Mutating a nanobody against the bleomycin resistance protein

The target was a bleomycin resistance protein from Pseudomonadota, one of a family known for protecting bacteria by sequestering the antibiotic. Its binding site combined a largely nonpolar helical patch with a more polar stretch of helix, loops and strands.

Target sequence: MEFNALYPEFLVRDLAQSLRFYSDTLGFKVEYVRPEEQFAFLSLQGAQLMLLQDNANTHSKTGDLDYPRGRGVNFSIRVPLLAPIEAALAGMGHPLRIPVRESWHRDGNRFHGEKQLWVMDPDGYLLRFVQSLGISGV

Starting nanobody (VHH): EVQLVESGGRLVRTGGSLRLSCAASGSTSNLLYMGWFRQAPGKEREVVAVIIVDSGATWHADFVKGRFTISRDNAKNTVYLQMNSLKPEDTAVYYCAALDSVTEILYWGQGTQVTVSS

A model of the two together, with the target as the first chain:
């Protein structure tokens, strides 16, 4: 496996709960785990992230981690389709942060379209899944 | 490798019903979801409905407005699209698709033609 130049680590309260959300619900691949460290490395469509269950001695903790965690950052992840993620979240009753929305952005004489799905993970980290809708125009 | 075979596409009258089938074979143990897409002449291929293999959770596009229902027979590795209250704008080639969660390869069937006449 080749590591990206950037792969964030999410400090989570319950690794088993987070793995069910990321892997079983969102479809992330578990690349590997280190159970003795309560750590997992995940990927989806080339994006990579780490989950680490924190405790009082976790050195990477930068302050109090009150819910929602990850305040002030969010993570955009491109996927080929939002529909499977929408289905999985609805099936378990997990709310979206905002309704799925479509937007079009000018790029020269053309518009690039996308749909976005915003969801908070169990610890409050904000994920933004992005599906390209292609290009409008000639 | 996964092979998908659609069947059931035909000519139907406006207001009619039709059921499409898609049988999956090959290396199907890691399928995350299966779904139906359609492509009308001169248009982009668009997602119609999705079903999550493990949970059975479903998603349907707004333009089918409860007229279409995706379902799956786990024992036969087959997904269905029940199409009710068909309209001329539903005329398209319908494609089955399946995503392997390990390889992240999206597999496609060859398509089945649905034609809705006035």
């Amino acid at each position: 496996m080749e590591f990206n130049a950037l792969y964030p680590e999410f400090l989570v309260r319950d690794l088993a709960q987070s793995l069910r959300f990321y892997s079983d619900t969102l479809g992330f691949k578990v690349e590997y785990v280190r159970p003795e460290e309560q750590f997992a490395f995940l990927s989806l469509q080339g994006a990579q992230l780490m989950l680490l269950q924190d405790n009082a001695n976790t050195h990477s903790k930068t302050g109090d981690l009150d819910y929602p965690r990850g305040r002030g950052v969010n993570f955009s992840i491109r996927v080929p389709l939002l529909a499977p993620i929408e289905a999985a979240l609805a099936g378990m009753g997990h709310p979206l942060r905002i309704p799925v929305r479509e937007s079009w952005h000018r790029d020269g004489n053309r518009f690039h379209g996308e749909k976005q799905l915003w969801v908070m993970d169990p610890d409050g980290y904000l994920l933004r899944f992005v599906q390209s809708l292609g290009i409008s125009g000639v | 490798e996964v092979q998908l075979v659609e069947s059931g596409g035909r000519l139907v009258r406006t207001g009619g019903s039709l059921r499409l089938s898609c049988a999956a074979s090959g290396s199907t143990s890691n399928l995350l979801y299966m779904g139906w897409f359609r492509q009308a002449p001169g248009k982009e291929r668009e997602v119609v409905a999705v079903i999550i293999v493990d949970s059975g959770a479903t998603w349907h596009a707004d333009f089918v407005k409860g007229r279409f229902t995706i379902s799956r027979d786990n024992a036969k590795n087959t997904v269905y699209l029940q199409m009710n209250s068909l309209k001329p704008e539903d005329t398209a080639v319908y494609y089955c698709a399946a995503l392997d969660s390990v390889t992240e390869i999206l597999y496609w069937g060859q398509g089945t033609q649905v034609t809705v006449s006035s």

Residues are numbered sequentially along each chain, without an antibody numbering scheme. At the start, the nanobody's Y33, F37, V47, V50, I52 and W59 covered the helical patch, formed by the target's A83, P84, E86, A87 and A88 and the nearby loop residue L81. Binder L32 and E104 reached target G27 and Q45, respectively.

All structures and binding outcomes here came from computational predictions of the complex, not from measurement. Each variant was built on and compared with the parent sequence, meaning the best design up to that point.

With W59Y, in the binder's CDR2, predicted binding was weaker. The tryptophan had rested on target A83, E86 and A87 and made a hydrogen bond to E86. Tyrosine's smaller ring may have covered this helix less well, but the variant could not be placed reliably, so its contacts remained unknown.

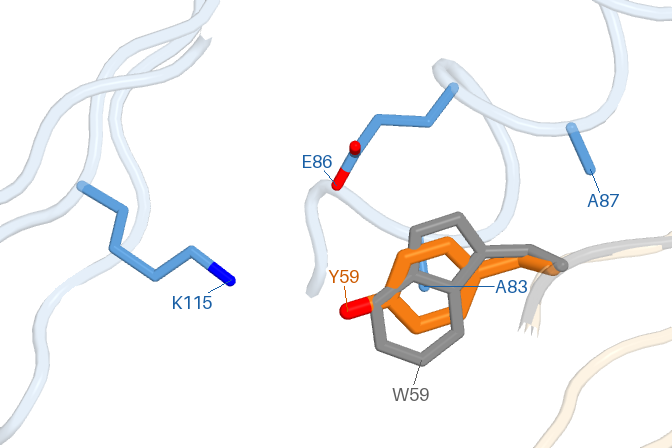
W59Y overlaid on the parent pose, with the old side chain in gray, the new one in orange and target A83, E86, A87 and K115 in blue. In every panel, a dashed line is a polar contact in that particular model; the text follows the consensus of the predictions, so the two can differ.

V50I, also in CDR2, left predicted binding about the same. Valine touched target A83 and P84, whereas isoleucine touched only P84. The extra carbon apparently offered this nonpolar spot no advantage, and valine stayed.

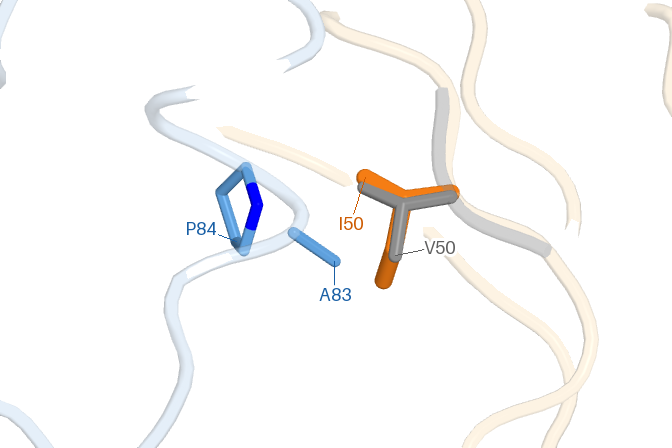
V50I beside target A83 and P84.

The double CDR2 mutation V50L+I52L underperformed in silico. In the parent sequence, these two residues together covered target A83, P84, A87 and A88. Leucine keeps the hydrophobic character but branches farther from the backbone, so shape may have mattered. The model gave no dependable arrangement for the complex, and neither mutation could be blamed alone.

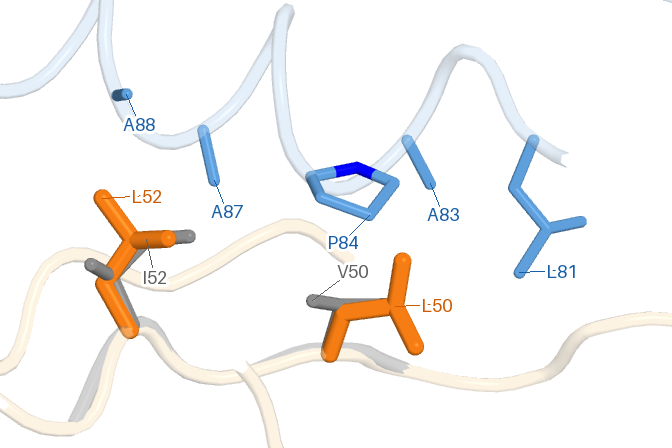
V50L+I52L superimposed on the parent pose, with target L81, A83, P84, A87 and A88.

S101K, in CDR3, made the modelled interaction much stronger. Serine had made no consistent contact with the target. Lysine lay against target G27 and formed hydrogen bonds to S23 and to the backbone at S23 and F28. Its length probably carried an amino group to oxygen atoms that serine could not reach. This variant became the parent sequence.

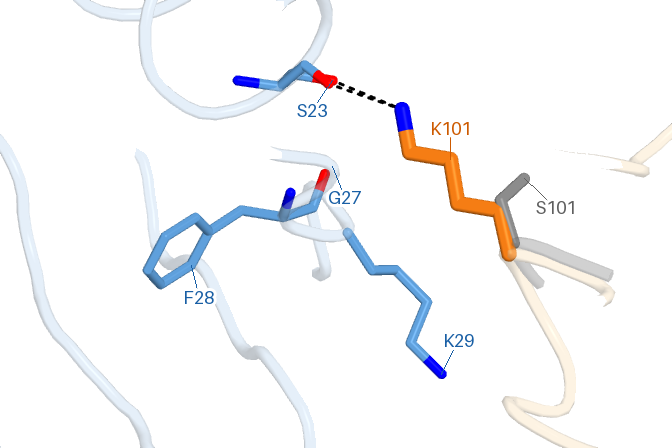
S101K with target S23, G27, F28 and K29.

A57M+V102D was predicted to impair binding severely. In CDR2, methionine kept alanine's contact with target A87 and extended to G91. In CDR3, valine had made a backbone hydrogen bond to target K29, but aspartate only grazed that lysine despite its opposite charge. Either the lost bond or the bulkier methionine could have been responsible, and both mutations were dropped.

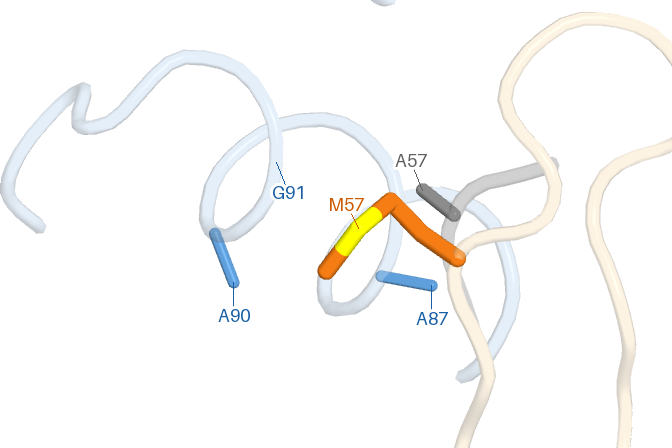
A57M near target A87, A90 and G91.

The Y33A+V102T variant was far less likely to bind, by the model. Y33, in CDR1, had leaned on target L81 and P84, while V102 supplied the backbone bond to K29. The variant's position on the target was uncertain. Removing an aromatic ring from the nonpolar patch was a plausible cause, although the threonine's effect could not be separated out.

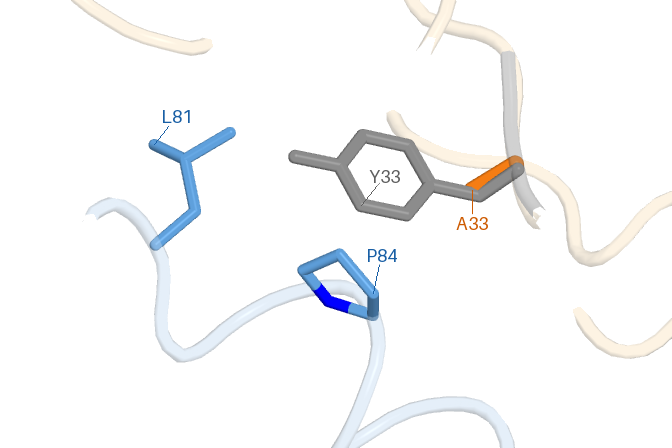
Y33A with target L81 and P84.

Y33F on its own gave much weaker predicted binding. Phenylalanine met the same target residues as tyrosine, L81 and P84, so the contacts did not explain the drop. The two side chains differ only by a hydroxyl, which suggests that this group mattered even though no hydrogen bond from it to the target was seen.

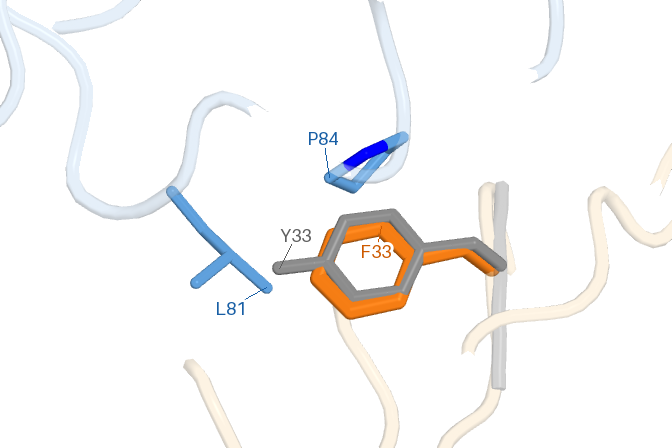
Y33F next to target L81 and P84.

D54R+V102I outperformed the parent sequence in silico. In CDR2, the aspartate had lacked a stable partner, whereas arginine settled against target D24 and formed a salt bridge. Isoleucine preserved the backbone bond to target K29 and added packing against it. Replacing a negative charge with a positive one near an acidic residue probably helped, though this variant alone could not divide the credit. Both mutations were carried forward alongside S101K.

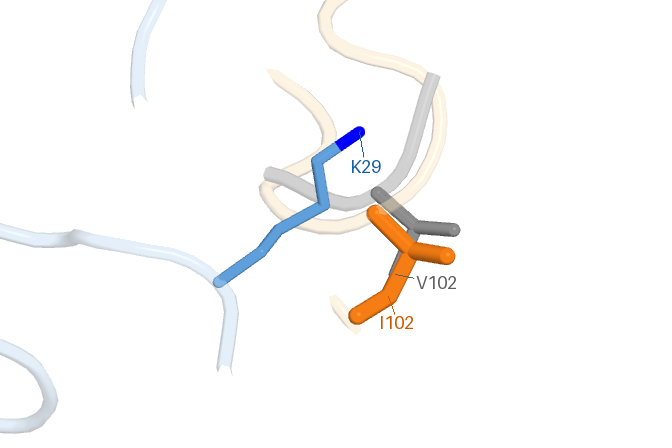
V102I beside target K29.

With W59D, the modelled interaction became much weaker. A short, charged side chain replaced the broad ring that had covered target A83, E86 and A87, and no trustworthy pose emerged. Aspartate would be expected to offer little packing surface and to repel E86, to which tryptophan had donated a hydrogen bond.

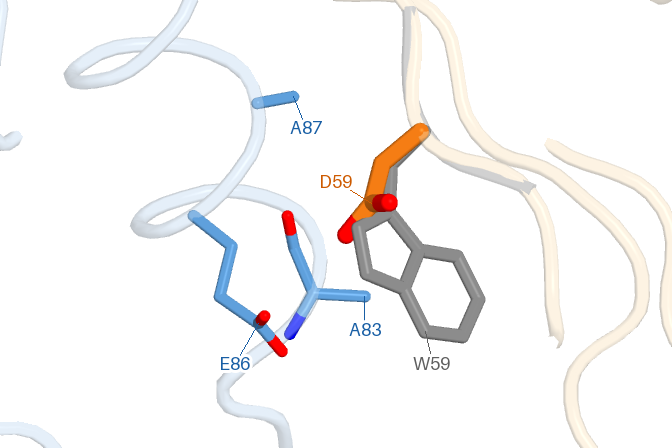
W59D laid onto the parent pose, with target A83, E86 and A87.

E104R, a charge reversal in CDR3, underperformed by a wide margin in silico. Glutamate had touched target K29 and Q45 and made a hydrogen bond to the Q45 backbone. Arginine bonded to the backbone of target G27 instead. Elsewhere, binder L32 lost its packing against G27, R54 its packing against D24, and K101 its bond to the S23 backbone. A positive charge near K29 may have unsettled this whole side of the interface.

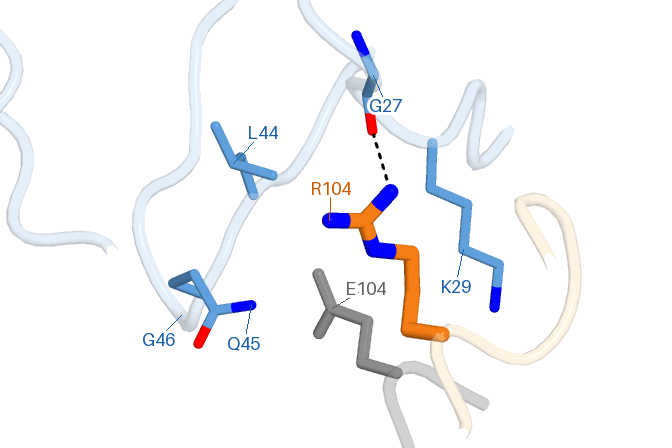
E104R among target G27, K29, L44, Q45 and G46.

Predicted binding was far weaker after Y33D. The tyrosine ring had sat against target L81 and P84, and the model could not settle on a placement for the variant. A small carboxylate is likely a poor partner for leucine and proline, which offer nothing to compensate for burying a charge.

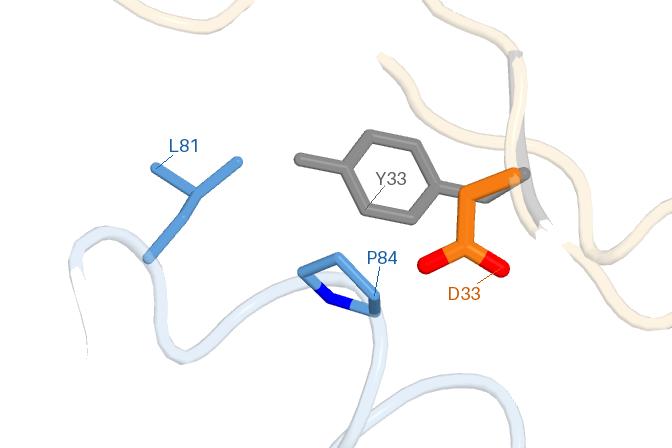
Y33D overlaid on the parent pose, near target L81 and P84.

Combining Y33F+V50L made the nanobody much less likely to bind, by the model. Phenylalanine kept target P84 but lost L81, as did the binder's framework residue V47. Leucine touched target A83 as well as P84, valine's only partner in this parent sequence. Looser coverage of L81 may have contributed, but Y33F had already been costly alone, so the result said little about leucine.

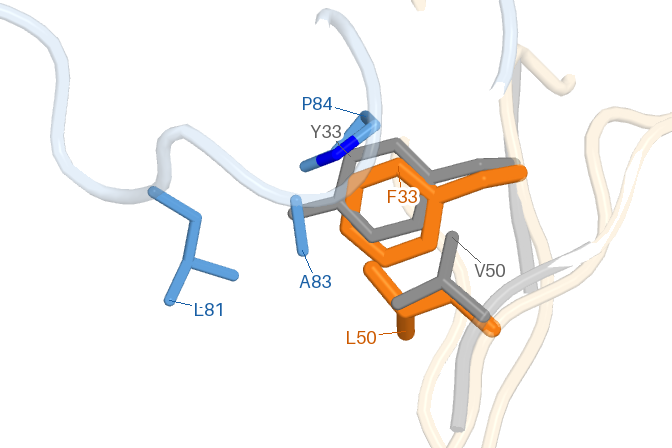
Y33F+V50L with target L81, A83 and P84.

R54Y was predicted to impair binding sharply. Tyrosine still lay against target D24, but could not reproduce arginine's salt bridge. This pointed to charge pairing, more than simple contact, as the useful feature of position 54.

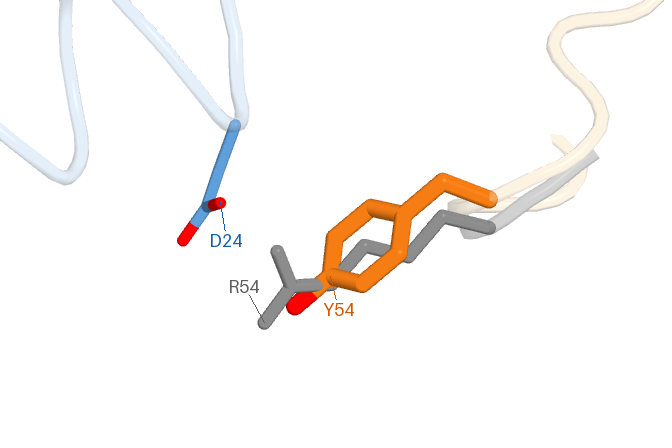
R54Y beside target D24.

I102E performed about as well as the parent sequence in silico. Glutamate retained the backbone hydrogen bond to target K29 and gave up isoleucine's packing, with no salt bridge appearing. Isoleucine was kept, but its packing seemed dispensable, which hinted that D54R had supplied much of the gain from D54R+V102I.

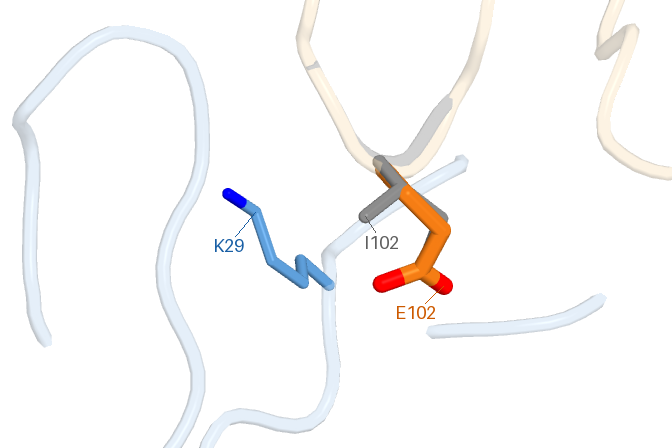
I102E next to target K29.

L32W, in CDR1, was predicted to improve binding. Leucine had contacted only target G27, while tryptophan reached L26, G27 and P84. Its broad ring seems to have bridged the loop and the helical patch, perhaps helped by the room that glycine leaves. The mutation joined the parent sequence.

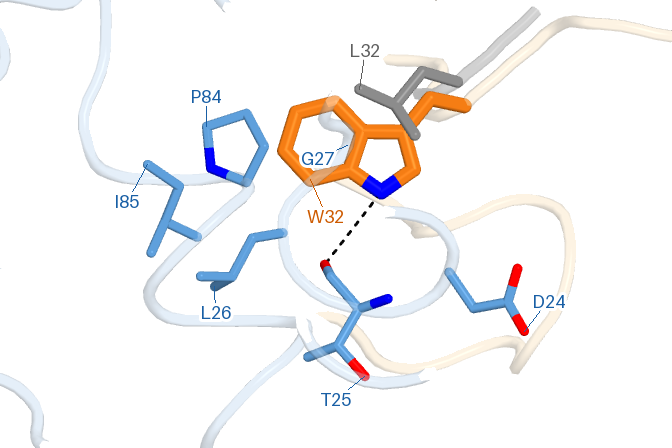
L32W with target D24, T25, L26, G27, P84 and I85.

W59I left the modelled interaction much weaker and was not kept. Isoleucine touched target A83, E86 and A87 just as tryptophan did, and this parent sequence showed no hydrogen bond to E86 that could be lost. The contacts therefore did not account for the result, although a flat indole probably covers the helix more fully than a small branched chain.

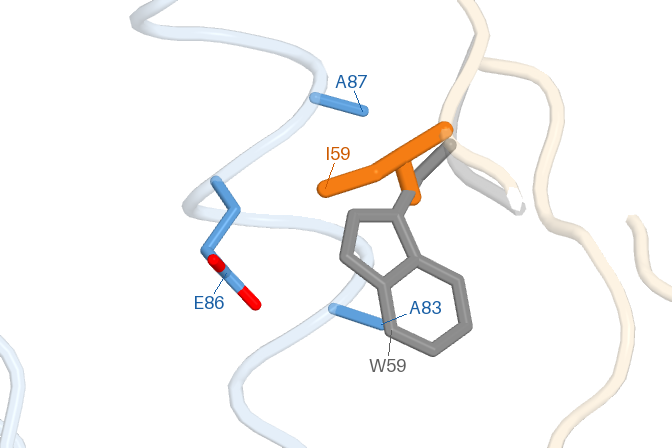
W59I beside target A83, E86 and A87.

The best design overall carried L32W+D54R+S101K+V102I. Its predicted binding was far stronger than that of the starting nanobody, and its interface was modelled with confidence.

Final sequence: EVQLVESGGRLVRTGGSLRLSCAASGSTSNLWYMGWFRQAPGKEREVVAVIIVRSGATWHADFVKGRFTISRDNAKNTVYLQMNSLKPEDTAVYYCAALDKITEILYWGQGTQVTVSS

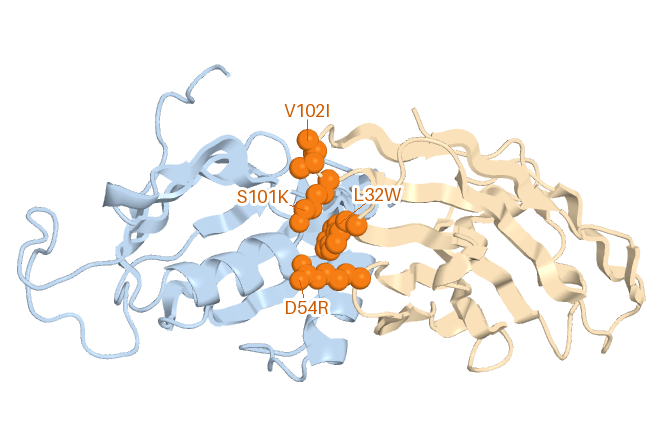
The whole final complex, with the target in pale blue, the binder in pale orange and side chains that differ from the start as orange spheres.

On the target's helical patch, the predictions favored aromatic and nonpolar side chains of particular shapes. Binder W59 covered A83, E86 and A87, Y33 rested on P84, and W32 linked P84 to L26 and G27. V50 and I52 filled in along the helix, with isoleucine tolerated at 50, while the untested framework residues F37 and V47 covered L81.

On the polar side, the predictions favored long, charged binder residues: R54 for a salt bridge to target D24, K101 for hydrogen bonds to S23, and E104 for one to the Q45 backbone. Position 102 accepted isoleucine or glutamate, both of which kept the backbone bond to K29. By the model, the changes to avoid were shrinking W59, replacing Y33 even with phenylalanine, putting leucine at both 50 and 52, pairing A57M with V102D, trading R54 for tyrosine and reversing the charge at 104.